User: How can a small helical binder cover a site where exposed hydrophobic side chains lie among charged ones? The target is a cyclic nucleotide-binding domain-containing protein from Bacteroidales, and the design is a 67-residue minibinder.

Target: MKNFNHYAEREEFSAFKEFFLKYGQYKEIKKKEYFAQQGFQTGNGAYIQEGLFRYVCTDDRGCEHIVGYSFAGEYVGDYPACLRREKAMVSIQAATNSIIYYAPAEEMRKFFTANEANQQLERILAEELFVQTYKRLLDVYCKTPTELYWDLVSRYPDFQNYITLREVASFLRVTPETISHIRKKIE

Starting binder: NEAEIAELERQIREVIRQINAAYAEFKAIPGNLEGENGEKRSRLTYLMMELLLKLFQLIIRWREARQ

The two are predicted to dock like this:
Amino acid sequence: MKNFNHYAEREEFSAFKEFFLKYGQYKEIKKKEYFAQQGFQTGNGAYIQEGLFRYVCTDDRGCEHIVGYSFAGEYVGDYPACLRREKAMVSIQAATNSIIYYAPAEEMRKFFTANEANQQLERILAEELFVQTYKRLLDVYCKTPTELYWDLVSRYPDFQNYITLREVASFLRVTPETISHIRKKIE
Amino acid sequence: NEAEIAELERQIREVIRQINAAYAEFKAIPGNLEGENGEKRSRLTYLMMELLLKLFQLIIRWREARQ
Repeated sequence: MKNFNHYAEREEFSAFKEFFLKYGQYKEIKKKEYFAQQGFQTGNGAYIQEGLFRYVCTDDRGCEHIVGYSFAGEYVGDYPACLRREKAMVSIQAATNSIIYYAPAEEMRKFFTANEANQQLERILAEELFVQTYKRLLDVYCKTPTELYWDLVSRYPDFQNYITLREVASFLRVTPETISHIRKKIE
Repeated sequence: NEAEIAELERQIREVIRQINAAYAEFKAIPGNLEGENGEKRSRLTYLMMELLLKLFQLIIRWREARQ
């Protein structure tokens, strides 16, 4: 299955996955439980073996918005906050019952500095997360709702098995009615 | 509200300018060096993501103003 997040498809990340599977702690997380909460200290990253997580940002008016997802075979964490030892910039919540292998940010930093290949992996991670997020935001600003929906379906055809219509609408910054209309017209 | 939309678009363009400048600076940092270059990269990574969250909030308000 193609990863939801392009960075996770890179071969360089096999060592990062092995790090979590070998040295991380197994944990089962129930649907709606938080891995990180916006505004609170966050100190862990994780590999997702099963399930998926949503990234939620509360804006300055107190409204919650979905800004991203991470699926099985990918990673979760507020990487910039962990890197700087700052409070989480987003909340990270299990969208389904999930299985993860998690590690403290300090252990991840040791992994990233252990050799040149791992240091390059850290650079790739930071850049790919930024580029992917930035592109998505520009797409929301520049593209029509129909284009946004097509991009999502093309990239991740099975998303509707895991993500509700309401969540898709929030992620694409359109109304649920708009998504429903686009689906009927296309399908 | 045309005036509100125009002001939001101005703010969006300015944040995009700031993001592009920060990213150009990030890309200019030498490869896998630790120490001062690593610290600068860390600060820029955080700044870029912080600016992305600001951009996100502006886009939300822009979408709402157009509905």

Advisor: It has to bury nonpolar surface while leaving charged groups with water or a partner. The binder presents two helices and their connecting loop to a surface that includes the target's F130, Y134 and L137, along with R84, R123, E127 and R173. Every structure and binding effect here is computed, not measured.

User: Each step is compared with the incumbent, the best design so far. What comes of Q to H at position 57 with I to K at position 59, in helix 2?

Advisor: The variant ranks far lower. It cannot be placed reliably on the target, so its contacts are unknown. In the incumbent, Q57 rests against the target's D59, and I59 against its L137, V140 and Y141. A charge in that hydrophobic patch is a plausible cause, but neither mutation is tested alone.

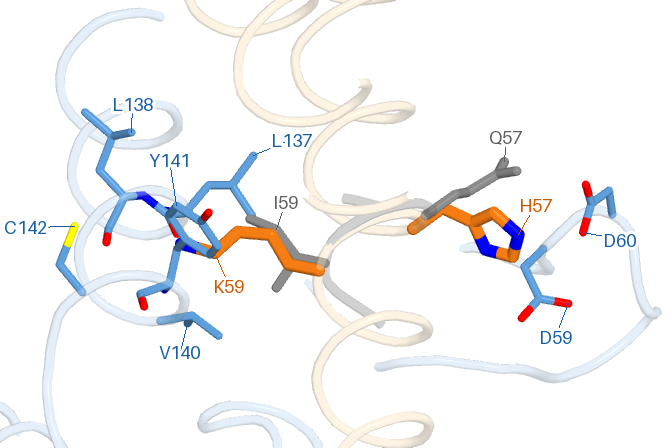
I59K and Q57H overlaid on the incumbent's pose near target D59, L137, V140 and Y141, with old side chains gray, new ones orange and target residues blue. These views use one predicted model apiece and draw its polar contacts as dashes; the description keeps to bonds found in a majority of the models.

User: And I to H at position 19, in helix 1?

Advisor: Predicted affinity is much lower, again without a dependable pose. I19 lies against the target's F130 and Y134, and polar histidine is probably a poor cover for those rings.

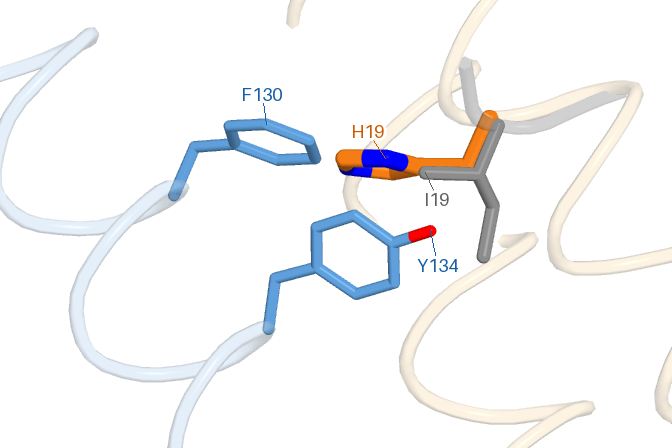
I19H overlaid on the incumbent's pose, beside target F130 and Y134.

User: What about F to I at position 56, in helix 2?

Advisor: The modelled interface deteriorates sharply. Phenylalanine reaches the target's C57, H65, V67, L137 and R173, whereas isoleucine keeps only L137. It seems to give up packing while offering no new interaction at that position.

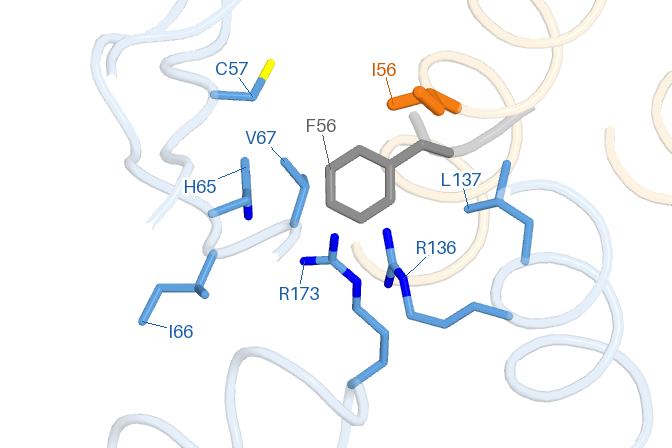
F56I among target C57, H65, V67, L137 and R173.

User: How does M to F at position 49, in helix 2, fare?

Advisor: It ranks higher and becomes the incumbent. Phenylalanine keeps methionine's contacts with the target's P80 and M89 and adds L129 and F130. The broad, rigid ring probably fills this hydrophobic space better, outweighing contacts lost by binder R43 and Q57.

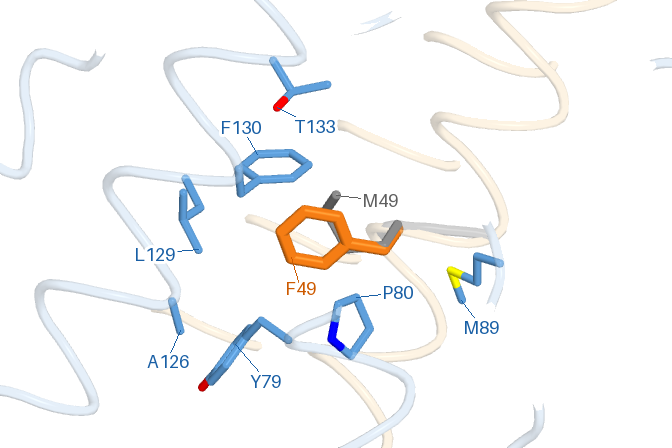
M49F with target P80, M89, L129 and F130.

User: What of M to F at position 48 with I to T at position 60, on the same helix?

Advisor: The pair is predicted to be deleterious and is dropped. Position 48 meets the target's F130 either way, but binder F49 loses its contact with that ring. I60 leans on the target's H65, while threonine only grazes H65 and R173. Either loss could be responsible.

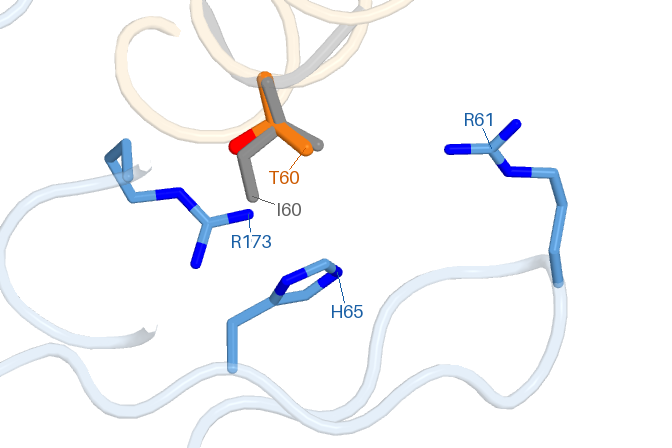
I60T near target R61, H65 and R173.

User: And R to F at position 41 with F to D at position 56, both in helix 2?

Advisor: Predicted affinity is higher, and both mutations join F49 in the incumbent. R41 sits near the target's R123, a like charge, whereas phenylalanine packs against the target's E122, R123 and A126. D56 gives up the target's C57, H65 and V67, as isoleucine does, but forms a salt bridge with R173 while keeping L137. Relieved repulsion, new packing and the charge pair may all contribute; this step cannot separate them.

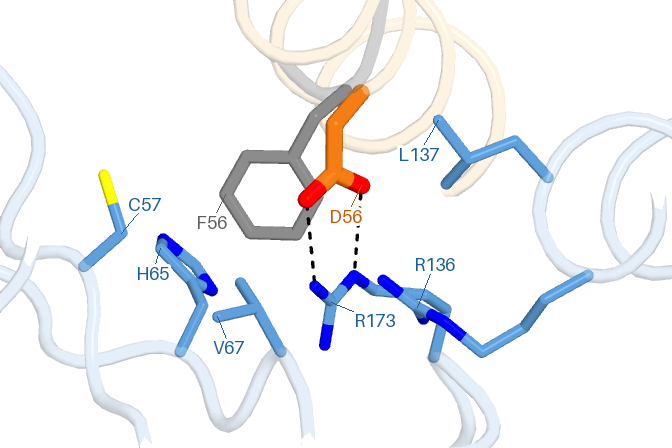
F56D with target C57, H65, V67, L137 and R173.

User: What about S to E at position 42 with L to F at position 53, in helix 2?

Advisor: The rank is about the same, so the incumbent stays. Glutamate keeps serine's contact with the target's L83 but loses its hydrogen bond to R84, and no salt bridge replaces it. Position 53 trades the target's M89 for C57.

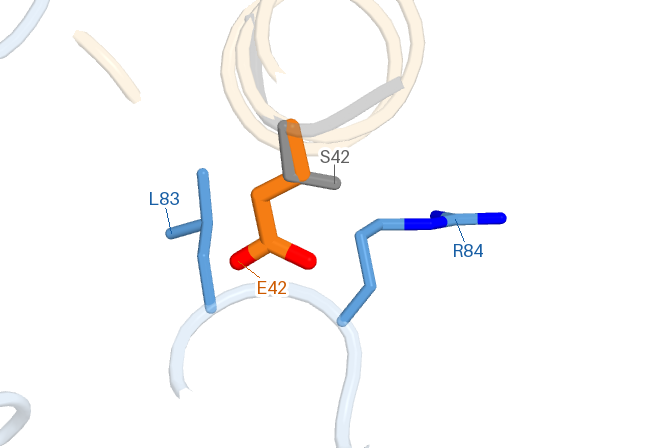
S42E beside target L83 and R84.

User: What does K to I at position 27, in helix 1, do?

Advisor: It is predicted to be neutral. Lysine packs against the target's E127 and forms a salt bridge with it, while isoleucine hardly reaches it. That bridge may be worth little, as is common where water competes for the charges.

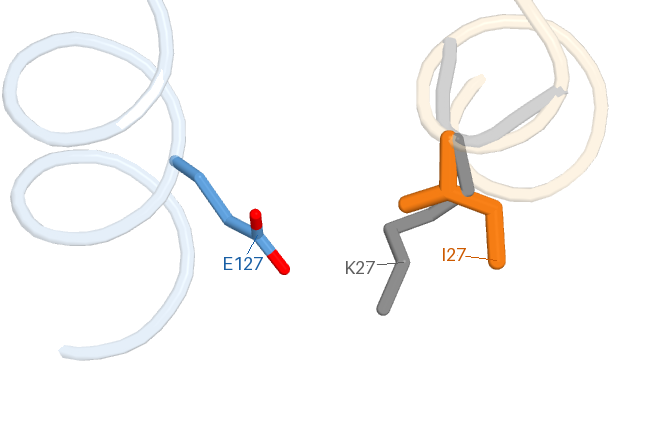
K27I beside target E127.

User: And L to I at position 53 alone?

Advisor: Predicted affinity is essentially unchanged. Both isomers rest on the target's M89, so the branching seems unimportant. A salt bridge also appears between binder R61 and target D60, without evident benefit.

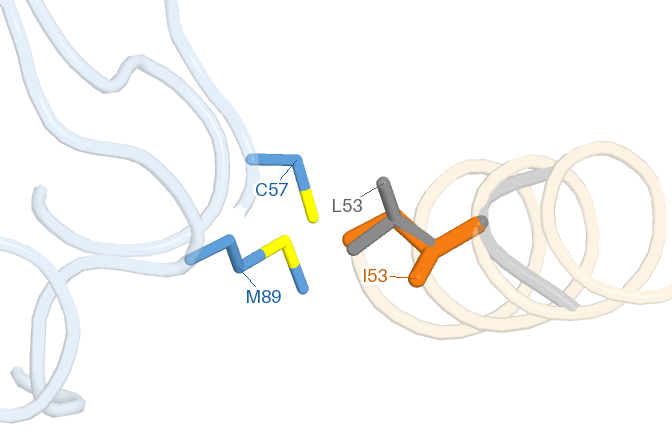
L53I near target C57 and M89.

User: How about I to M at position 12, in helix 1?

Advisor: The variant ranks level with the incumbent. Methionine lies against the target's Y141 just as isoleucine does, suggesting that either nonpolar chain serves.

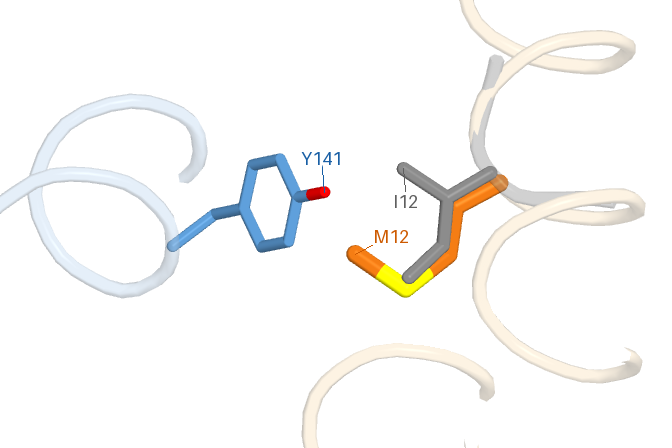
I12M beside target Y141.

User: What follows from I to Y at position 16, in helix 1, with I to T at position 60?

Advisor: The modelled interface holds steady. Tyrosine keeps the contact with the target's L138 and adds Y134. Threonine here retains the target's H65 and R173 and hydrogen-bonds to the latter, so its fit appears to depend on its neighbors. The added contacts do not explain the flat result.

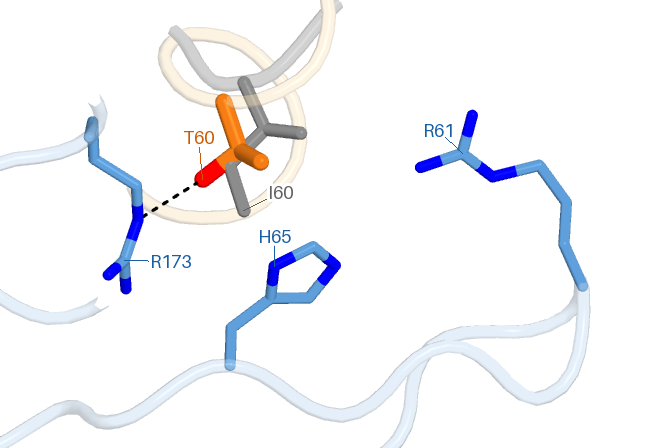
I60T with target R61, H65 and R173.

User: And E to H at position 34, in the loop, with R to M at position 63, in helix 2?

Advisor: Together they are predicted to be neutral. Histidine preserves glutamate's hydrogen bond to the target's Q119. Methionine loses arginine's hydrogen bond to the backbone of target V140 and only brushes R173. A new backbone hydrogen bond from binder P30 to target R123 may compensate.

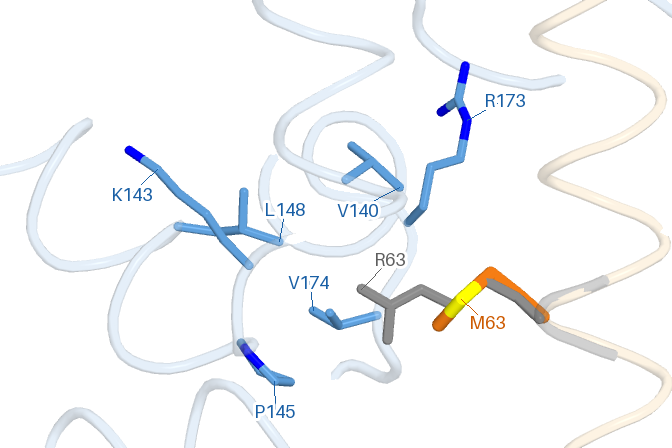
R63M near target V140, K143 and R173.

User: What about Y to F at position 23 with T to Y at position 45, one on each helix?

Advisor: The rank hardly moves. Without its hydroxyl, position 23 loses the hydrogen bond to the target's E127 and lies on F130 and V131. Y45 keeps threonine's contacts with the target's Y79 and L83, adds P80, A126 and F130, and hydrogen-bonds to the A126 backbone. Gains and losses may cancel, or both may be small.

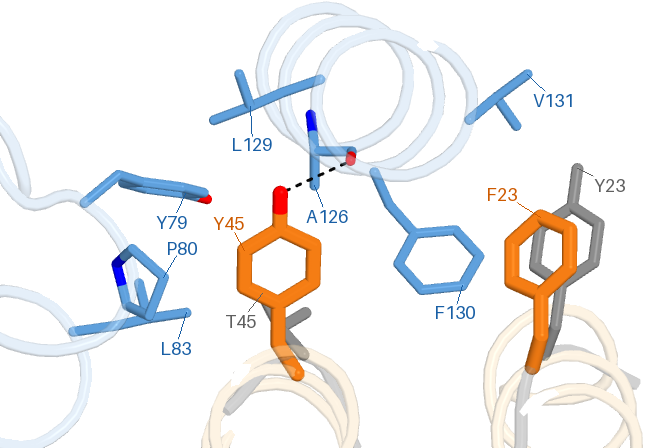
T45Y and Y23F with target Y79, P80, L83, A126, F130 and V131.

User: How does F to W at position 41 compare?

Advisor: Predicted affinity stays about level. Tryptophan keeps the target's E122, R123 and A126 and also reaches L83, but binder F26 and T45 lose contact with target A126 and Y79, respectively. The larger ring seems mainly to redistribute packing.

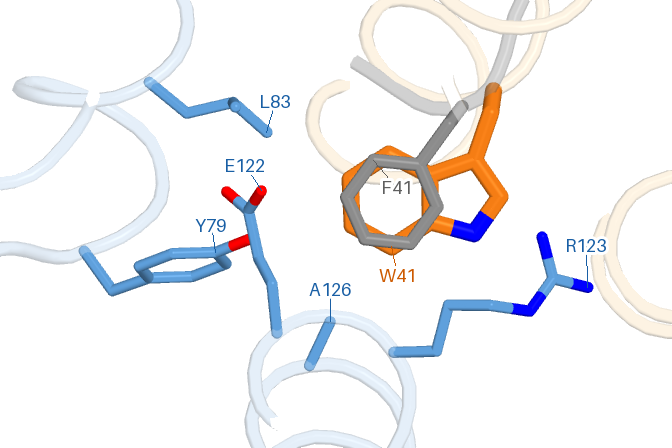
F41W among target L83, E122, R123 and A126.

User: And R to A at position 43, in helix 2?

Advisor: This mutation is predicted to be neutral. Both side chains merely skim the target's R84, so shortening the arginine probably removes little from the interface.

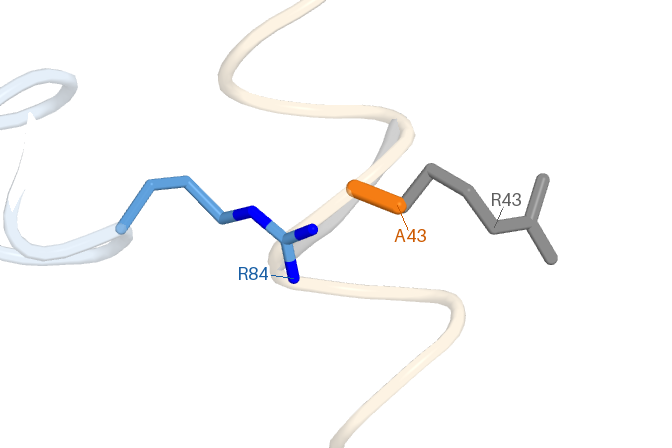
R43A near target R84.

User: What of P to D at position 30, in the loop?

Advisor: The modelled interface neither improves nor deteriorates appreciably. Like proline, aspartate stays at the fringe of the target's R123, and the opposite charges form no salt bridge.

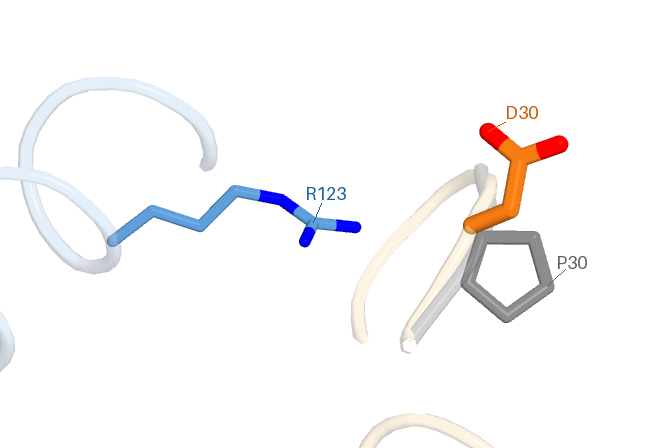
P30D near target R123.

User: And Y to W at position 23?

Advisor: It ranks alongside the incumbent. Tryptophan loses the hydrogen bond to the target's E127 but still covers E127 and F130, and adds V131. Taken with the phenylalanine variant, this suggests that the hydroxyl is dispensable when an aromatic ring remains.

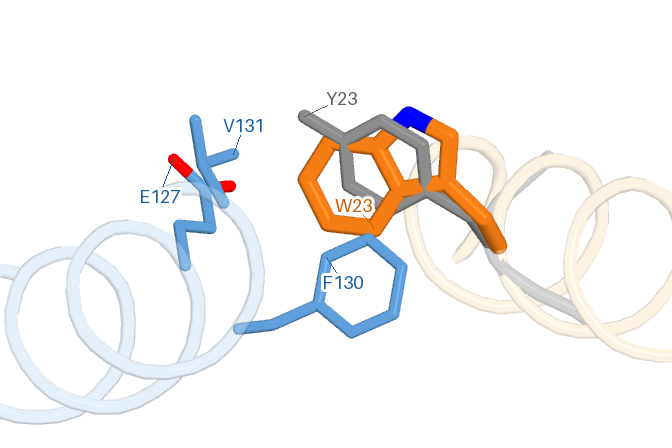
Y23W with target E127, F130 and V131.

User: Which design ranks highest overall?

Advisor: The incumbent carrying M49F, R41F and F56D, which ranks far higher than the start and has a confidently predicted interface.

Its sequence: NEAEIAELERQIREVIRQINAAYAEFKAIPGNLEGENGEKFSRLTYLMFELLLKLDQLIIRWREARQ

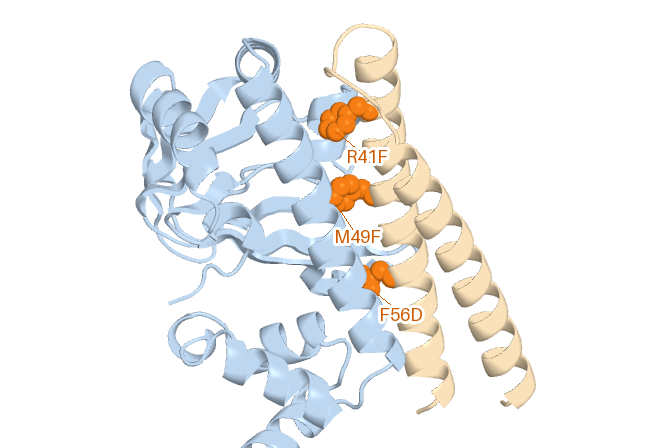
The whole final complex, with the target pale blue, the binder pale orange and side chains that differ from the start as orange spheres.

User: What does this target want from a binder?

Advisor: The predictions favor a hydrophobic center, with binder I19, L52, L55 and I59 covering the target's F130, Y134, L137 and Y141. They also favor phenylalanine at position 49, spanning the target's P80, M89, L129 and F130, the only gain traced to a single mutation. Toward the edges, they favor an aromatic residue at position 41, beside target R123, together with aspartate at position 56, facing target R173.

Conservative swaps at binder positions 12, 23 and 53 appear tolerated, as do the changes tried at 27, 30 and 43, but extra contacts alone do not reliably raise predicted affinity. The predictions argue against histidine at 19, against isoleucine in place of phenylalanine at 56, and against two combinations: lysine at 59 with histidine at 57, and phenylalanine at 48 with threonine at 60.